Shaping a two-helix minibinder against a DUF4369 protein

The target was a DUF4369 domain-containing protein from Bacteroides, and the sequence used may represent just one domain of it.

Target sequence: MKEKFFSLFVFAFFAQLLLGQEKFTIRGEFPDNSLDGKYVLLIDKSYLLEEREGQKQAYDNSIKIKVIGKEFFYEGTVTRKPFFAQISYDAPPFHKGTDINLFVEPGNIYIRMVDWDTDANVSGTSINEDYNTYILERKAQWSAVYWNRDRRKMAEDSTKTENSKLLDTSLTEQRSEGRFTFLEKYAKYPNVIRVMLARDLRTKYPIREPELSQYLRIIDLMPQADRDAFLSWWDYIMKEREFKKKSRMILDSLIGDPPRFIETIPSSSSSTTIKNE

The binder began as a 68-residue design with two helices.

Starting binder: MKSFMEQYKEEFEALQKQGAELLEIIARYAAGGSGENAVSAEELMAARKEFADALDEFDEWIDRALNF

Predicted complex (target, then binder):
Amino acid sequence: MKEKFFSLFVFAFFAQLLLGQEKFTIRGEFPDNSLDGKYVLLIDKSYLLEEREGQKQAYDNSIKIKVIGKEFFYEGTVTRKPFFAQISYDAPPFHKGTDINLFVEPGNIYIRMVDWDTDANVSGTSINEDYNTYILERKAQWSAVYWNRDRRKMAEDSTKTENSKLLDTSLTEQRSEGRFTFLEKYAKYPNVIRVMLARDLRTKYPIREPELSQYLRIIDLMPQADRDAFLSWWDYIMKEREFKKKSRMILDSLIGDPPRFIETIPSSSSSTTIKNE
Amino acid sequence: MKSFMEQYKEEFEALQKQGAELLEIIARYAAGGSGENAVSAEELMAARKEFADALDEFDEWIDRALNF
Repeated sequence: MKEKFFSLFVFAFFAQLLLGQEKFTIRGEFPDNSLDGKYVLLIDKSYLLEEREGQKQAYDNSIKIKVIGKEFFYEGTVTRKPFFAQISYDAPPFHKGTDINLFVEPGNIYIRMVDWDTDANVSGTSINEDYNTYILERKAQWSAVYWNRDRRKMAEDSTKTENSKLLDTSLTEQRSEGRFTFLEKYAKYPNVIRVMLARDLRTKYPIREPELSQYLRIIDLMPQADRDAFLSWWDYIMKEREFKKKSRMILDSLIGDPPRFIETIPSSSSSTTIKNE
Repeated sequence: MKSFMEQYKEEFEALQKQGAELLEIIARYAAGGSGENAVSAEELMAARKEFADALDEFDEWIDRALNF
């Protein structure tokens, strides 16, 4: 009798702890009341990577949250590992920064926008705190590089140019270190870093040392199934990047009158950078 | 329901087919012939635009999916 009651009590207690640990809240505050009475959408962005119509479906299946004054609140349950999501506005056109990136994980998530022209601060839970710190540091370092370059343009004396460039290199290295620190910490949560990795590998093609070794190290830390799927995807990204490079060269060759001689039709294998129109 | 990787592969393969079709049209135009296989400049530029638009749509789709 007592053993059955203790076992049932322990099971019920752990079940309640699991349910409590799987609850999350989102409390958001906008800069002003301009969205009072409107809705924001909570969108599960893990569906965006499934199919094109899956993106529309994620929007259609999104959670609508009413804005009251300048605030909104949502309480839900997390039934899976932490994942990437967005808070988005229900109606077009949007103010800049209309998409607020966050990670849905157990706990109380706080979103505060100071103004409409800057990113929101997302806090209250472990992944969101780390991501918010990473984003703020990255932006500060990028802004410092931008400001240094602008100051060099205005300088009529080049004697300080070398030290300013060395500072830019150091800030760029700090940004890279911050990126890989975040990726390494969350490599066991592919739904946290997968989109970030995929974007980096696509936008930084071709990836050179020392960054190549860093990305391979991060990928090697992922669970094997996710690693294998991601390496297969990387192979296709490289093929796609080469195909698009060659395709843009062909398209650019057709802006004027094309050549009429069959024997002299140029190959598109040149390393020439693709030009805009 | 298709995985993202399966859809990505299909969309990329569709782009490759469109690129090959454009290359065929370029070759026929460059031949400069008359008859039923001739390609006008208007037809060439329409095919160019269609392929350029398809590339831009593919890029927009991927960039939106990877927005972070």

The site ran along a helical stretch of the target, from Trp233 and Tyr236 through Phe243 to Ile250 and Leu251, and on into the loop holding Leu254. Charged residues, including Glu240, Lys244, Lys246 and Arg248, lay among these, and a separate segment around Leu49 to Arg52 flanked one end. All structures and effects described here came from a model's predictions of the interface, not from measurement. Each variant was built on, and compared with, the best design so far, called the template.

The first variant combined Met45→Gln, Ala52→Glu, Ile62→Met and Phe68→Trp, and its predicted binding was essentially unchanged. Gln45 hydrogen-bonded to the target's backbone at Leu254 and Gly256, and Glu52 formed a salt bridge with the target's Arg248. Met62 kept the old contact with the target's Arg202, but Trp68 gave up the phenylalanine's packing against the target's Phe84 and Val195. Gains and losses may have cancelled, and the starting design remained the template.

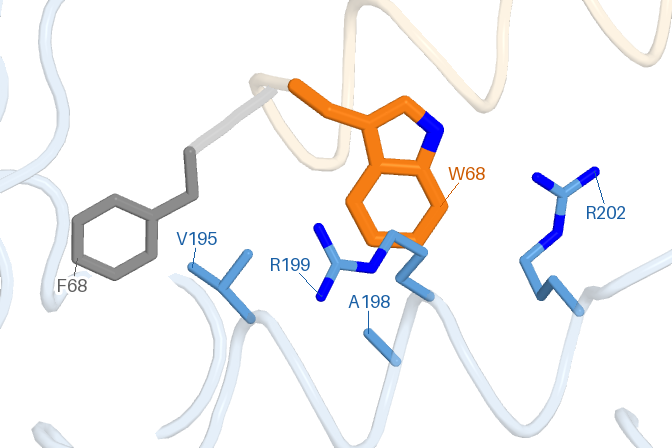
Phe68→Trp near the target's Val195, Arg199 and Arg202, with the old binder laid onto the new pose; in close-ups the old side chain is gray, the new one orange and target residues blue. Each close-up shows one of several predicted models, with close polar atoms joined by dashes; a bond that most other predictions lack is treated as absent in the text.

Lys9→Arg with Leu23→Glu gave a better predicted binder. Arg9 rested on the target's Tyr236, as the lysine had. Glu23 preserved the leucine's contact with the target's Ile250 and added a salt bridge to Lys246. Glutamate can pack with its carbon stem while its tip pairs with a charge, a plausible advantage here, although the two mutations were not tested separately. This variant became the template.

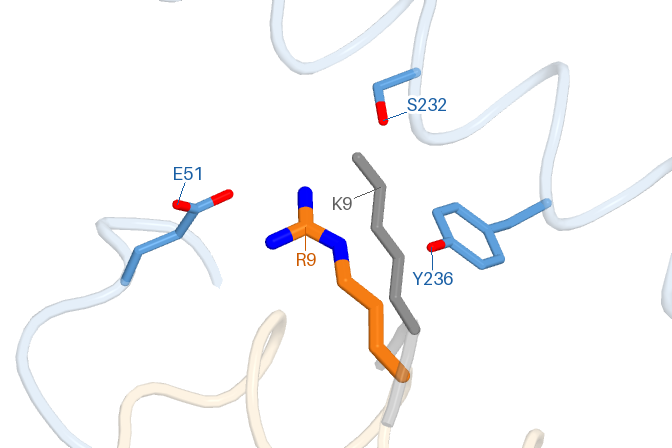
Lys9→Arg beside the target's Ser232 and Tyr236.

Phe4→His and Phe58→Met together made the design much less likely to bind, by the model. Phe4 had nestled against the target's Leu48, Leu49 and Trp233, whereas the more polar histidine turned to Glu50 and Glu51. Met58 only grazed the target's Glu240 and Lys244, where the ring had packed. The binder shifted, perhaps for want of these two aromatic supports, and the template was kept.

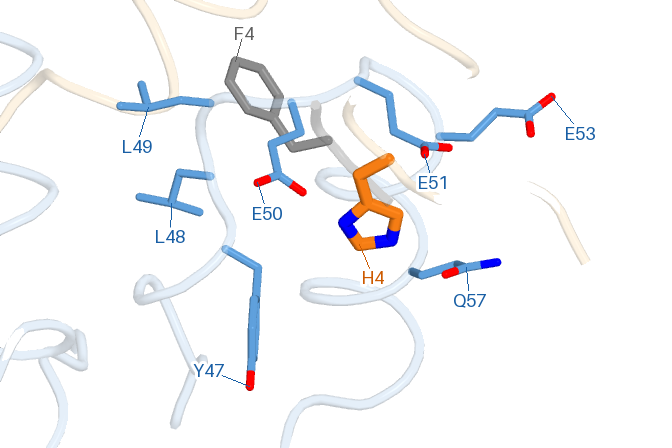
Phe4→His beside the target's Leu48, Leu49, Glu50 and Glu51.

The set Tyr8→Met, Arg48→Ala, Asp59→Phe and Arg64→His was expected to reduce affinity sharply. Met8 lost the tyrosine's contact with the target's Trp233 and its hydrogen bond to Glu240. Ala48 could not replace an arginine that had lain across the target's Leu251 and Leu254 and hydrogen-bonded to the Leu251 backbone. Phe59 forfeited salt bridges to the target's Arg202 and Lys244, while position 64 stayed marginal. Any of these losses could have mattered, and none of the mutations was retained.

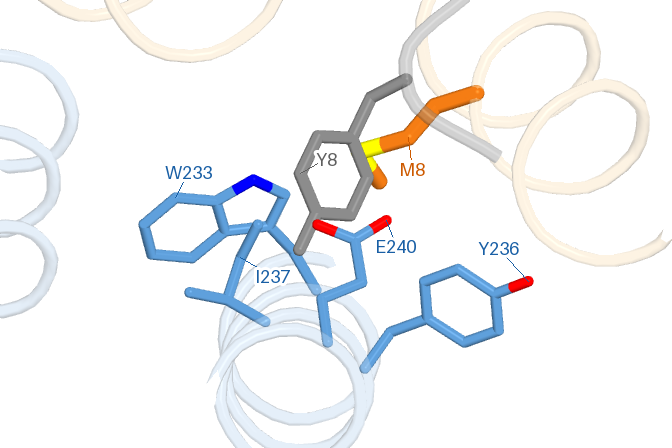
Tyr8→Met among the target's Trp233, Tyr236, Ile237 and Glu240.

A variant carrying Tyr8→Leu, Leu22→Phe and Ala38→Ser was a poorer predicted binder. Leu8 still packed on the target's Trp233 and Tyr236 but had no hydroxyl for Glu240. Phe22 filled out a faint contact, reaching the target's Ile250, Leu251 and Leu254, and Ser38 stayed clear of the interface. The binder's Arg9 also left the target's Tyr236. These mixed changes pointed to no single cause, and the template stood.

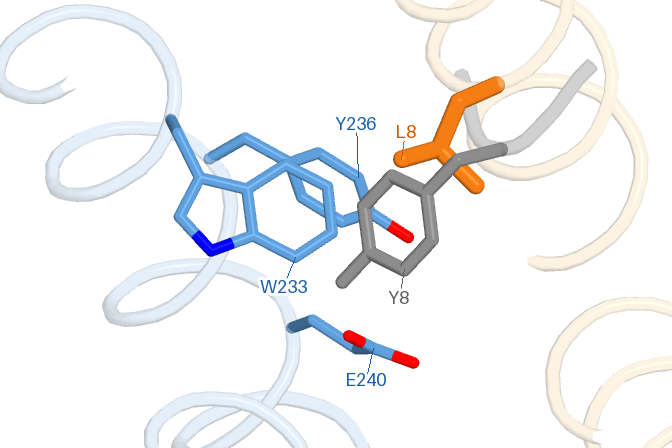
Tyr8→Leu near the target's Trp233, Tyr236 and Glu240.

With Phe12→Asn and Tyr29→Phe, the design became far less likely to bind, by the model, which could not place it with confidence. Phe12 had sat among the target's Tyr236, Lys239, Glu240 and Phe243, a broad surface that a small polar asparagine would probably cover poorly. Tyr29, which had lain against the target's Arg260, lost only its hydroxyl. The pair was discarded.

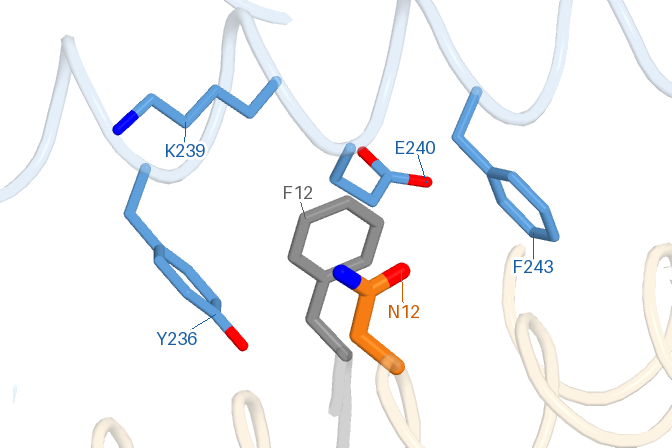
Phe12→Asn with the target's Tyr236, Lys239, Glu240 and Phe243.

Phe12→His, Ile26→Leu and Phe51→Val produced a much poorer predicted binder, with no reliable pose. In the template, Ile26 touched the target's Leu254, and Phe51 spanned Phe243, Ser247 and Leu251. Both mutated phenylalanines had thus bordered the target's Phe243, and a more polar ring and a short branched side chain may have left that area underpacked. The template did not change.

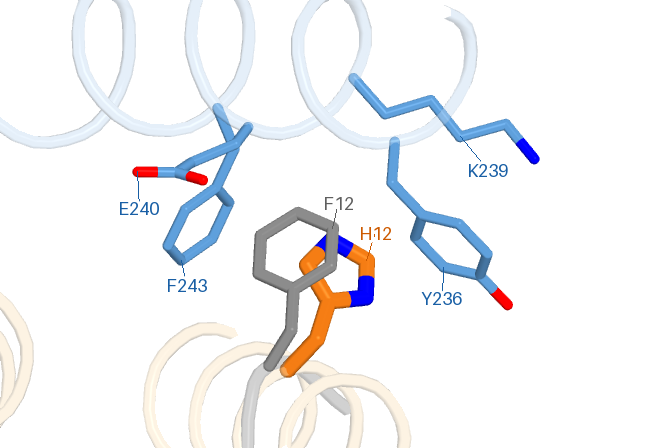
Phe12→His, laid onto the template's pose, near the target's Tyr236, Lys239, Glu240 and Phe243.

Combining Tyr29→Asp, Met45→Ser and Phe68→Lys was expected to reduce affinity greatly, and no dependable complex emerged. Tyr29 had packed on the target's Arg260, Met45 had skimmed Leu254, and Phe68 had contacted Phe84, Asn101, Val195 and Met196. Placing charges where two rings had packed may have been costly, and the variant was set aside.

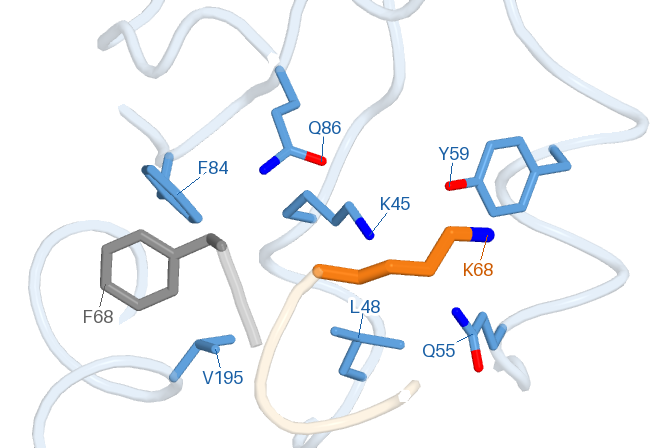
Phe68→Lys, laid onto the template's pose, near the target's Leu48, Phe84 and Val195.

Ser3→Asn, Tyr29→Met, Ala31→Trp and Leu44→Phe left the design less likely to bind, by the model. Met29 lost the tyrosine's contacts with the target's Arg260, and neither Asn3 nor Trp31 found a lasting partner. Phe44 met the target's Leu254, as the leucine had. The binder moved, and its Glu23 came off the target's Ile250. The added bulk apparently bought little, and the template was retained.

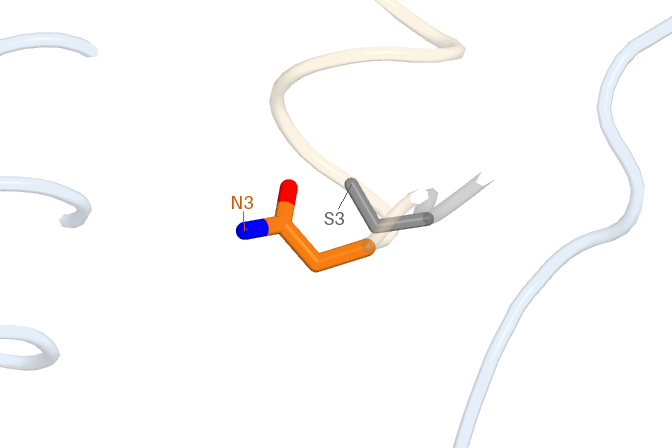
Ser3→Asn, with the old binder laid onto the new pose and no target residue near enough to draw.

Met5→Phe, Leu22→Trp and Phe51→Pro yielded a far poorer predicted binder, whose position on the target was uncertain. Met5 had packed on the target's Leu49 and Trp233, and Leu22 had brushed Ile250 and Leu251, so larger rings might have crowded either spot. Proline removed the ring facing the target's Phe243 and probably disturbed the second helix, since it lacks a backbone NH. All three were dropped.

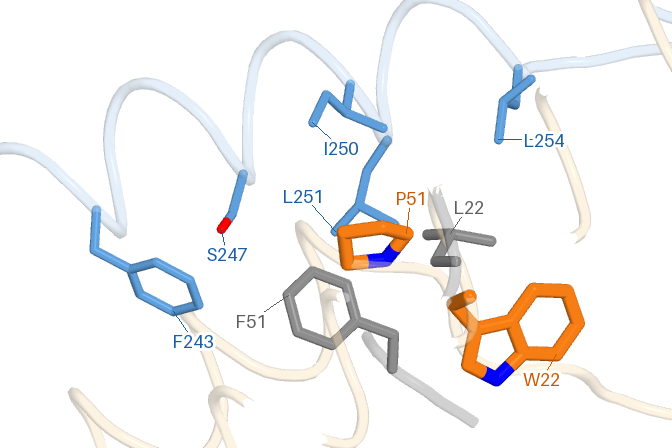
Phe51→Pro and Leu22→Trp, laid onto the template's pose, along the target's Phe243, Ser247, Ile250, Leu251 and Leu254.

A variant with Phe4→Leu, Tyr8→Met, Ile26→Leu and Arg64→Tyr was much less likely to bind, by the model. In a shifted pose, Leu4 lay on the target's Glu50 and Arg52, and both it and Met8 had left the target's Trp233. Leu26 kept the contact with the target's Leu254, while Tyr64 made no consistent contact. Hydrophobicity alone seemed insufficient at the start of the first helix, and the template stayed.

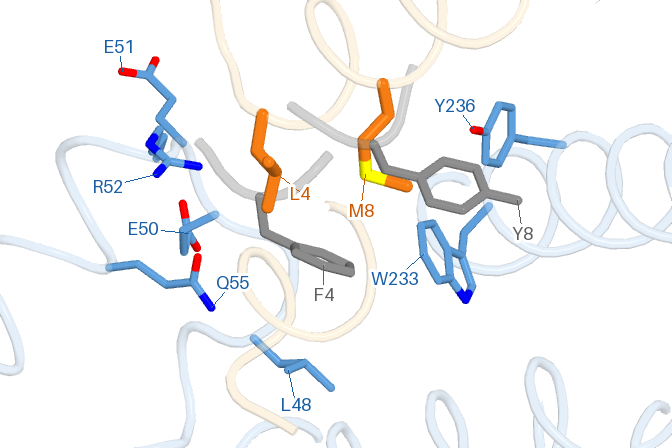
Phe4→Leu and Tyr8→Met near the target's Glu50, Arg52, Trp233 and Tyr236.

Phe4→Pro, Arg48→Leu and Leu55→His were expected to reduce affinity substantially, and the model settled on no trustworthy pose. Proline removed the ring that had met the target's Leu49 and Trp233. Leu48 could offer a greasy surface but not arginine's hydrogen bond to the target's Leu251 backbone, and His55 brought polarity close to the target's Phe243. Each was a possible cause, and none was carried forward.

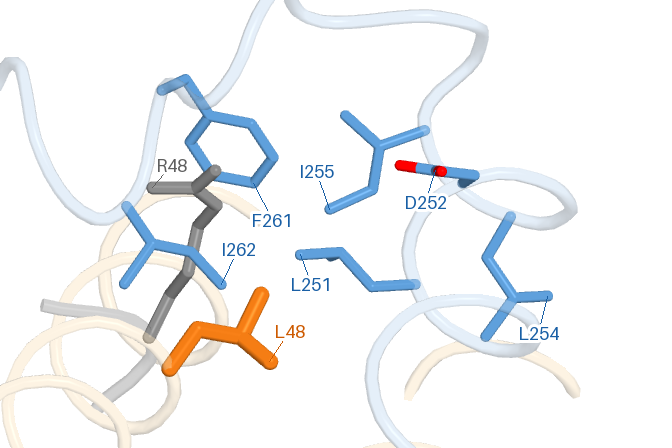
Arg48→Leu near the target's Leu251, Asp252 and Leu254.

Introducing Phe4→Tyr, Tyr8→Ala and Arg9→Glu gave a markedly poorer predicted binder. The binder shifted, leaving Tyr4 only glancing off the target's Glu50. Ala8 still reached the target's Tyr236 but not Trp233 or Glu240, and Glu9 lost the arginine's contact with Tyr236. Thinning several neighboring contacts at once probably loosened this end, so the template was unchanged.

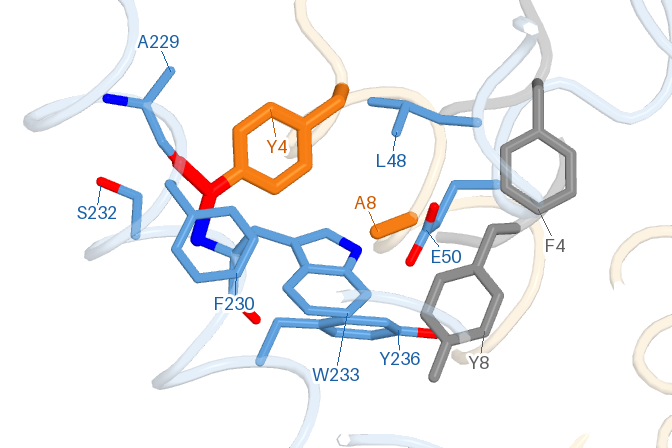
Phe4→Tyr and Tyr8→Ala near the target's Glu50, Trp233 and Tyr236, with the old binder laid onto the new pose.

Leu55→Phe, Asp59→Ser and Ile62→Val made binding far less likely, by the model. Phe55 packed more fully than leucine, against the target's Phe243, Lys244 and Ser247, and Val62 still met Arg202. Ser59, however, lost the salt bridges to the target's Arg202 and Lys244. As with Asp59→Phe, removing a negative charge from this basic patch was a reasonable suspect, though unproven. The variant was not kept.

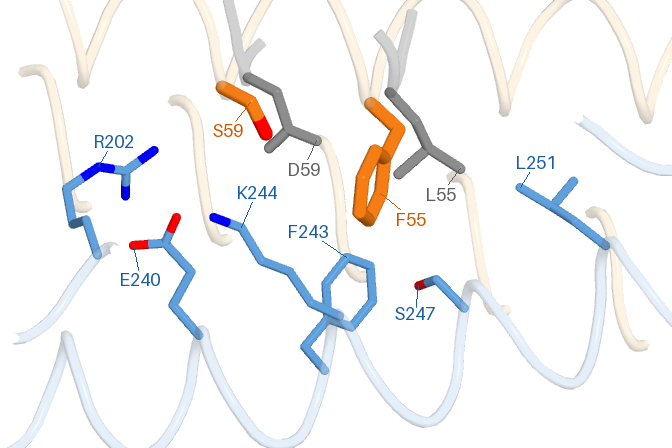
Leu55→Phe and Asp59→Ser near the target's Arg202, Phe243, Lys244 and Ser247.

Tyr8→Leu, Glu60→Ala and Phe68→Tyr were expected to enhance affinity. Leu8 again packed on the target's Trp233 and Tyr236 without bonding to Glu240, so that hydrogen bond appeared dispensable. Position 60 had no stable target contact before or after. As the pose shifted, Tyr68 left the patch around the target's Phe84, packed on Arg199 and hydrogen-bonded to Thr203. Its hydroxyl may have helped, as may the helix-favoring alanine. This design became the template.

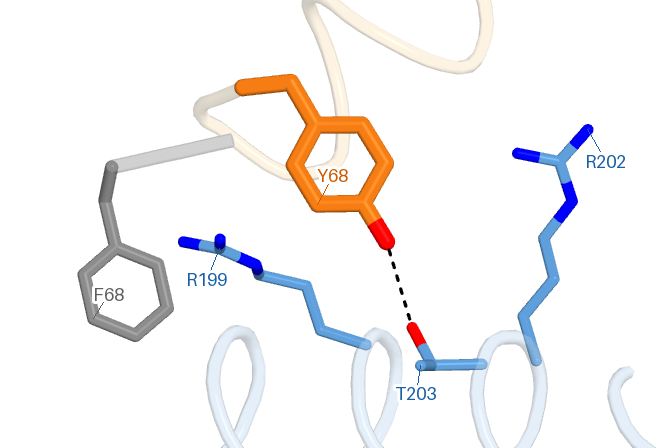
Phe68→Tyr near the target's Arg199, Arg202 and Thr203, with the old binder laid onto the new pose.

Adding Leu22→Phe, Ala30→Val, Ile62→Val and Ala65→Asn gave a better predicted binder. Phe22 and Val30 turned slight contacts into packing on the target's Leu251 and Phe261, respectively. Val62 lost touch with the target's Arg202, and Asn65 made a backbone hydrogen bond with Arg52. The binder shifted again, moving Met5 and Leu8 off the target's Trp233. Fuller hydrophobic packing may have contributed, but Leu22→Phe and Ile62→Val had both appeared in poorer variants, so context evidently mattered. All four were carried forward.

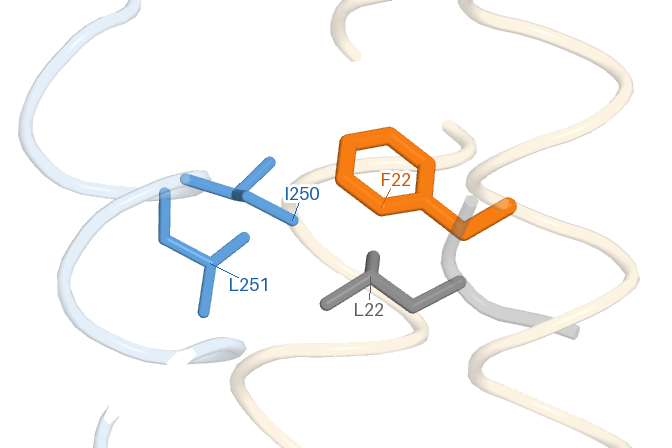
Leu22→Phe beside the target's Ile250 and Leu251.

That variant was the best overall, a far better predicted binder than the starting design, with a confidently modelled interface.

Final binder: MKSFMEQLREEFEALQKQGAEFEEIIARYVAGGSGENAVSAEELMAARKEFADALDEFDAWVDRNLNY

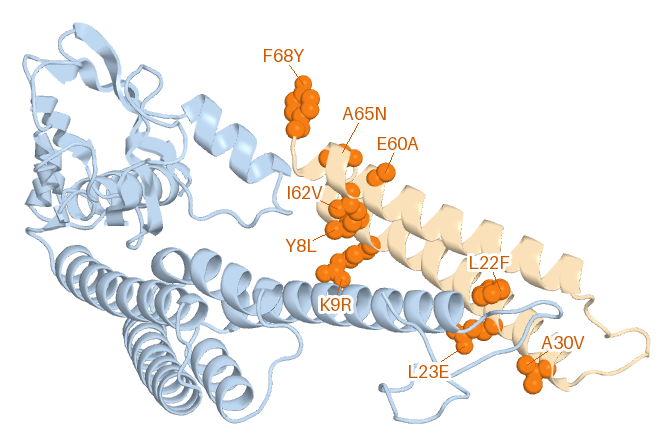
The final complex, with the target pale blue, the binder pale orange and side chains that differ from the start as orange spheres.

Because mutations always came in groups, the lessons were patterns rather than single-residue proofs. The predictions favored large hydrophobic rings at binder positions 12 and 51, flanking the target's Phe243, and phenylalanine at position 4. Leucine or tyrosine served at position 8 against the target's Tyr236. Further along, they favored hydrophobic side chains at binder positions 22, 26, 30 and 44 over the target's Leu251, Leu254 and Phe261, with Tyr29 and Arg48 supplying both packing and hydrogen bonds to the target's backbone.

Around this core, the predictions favored acidic binder residues facing the target's basic ones: Glu23 against Lys246, and Asp56 and Asp59 against the patch formed by Lys244 and Arg248. They argued against small, polar or proline replacements for the central rings, and against added bulk that found no partner. Every variant that replaced the binder's Phe4, Phe12, Tyr29, Arg48, Phe51 or Asp59 was a poorer predicted binder, making these the residues to preserve.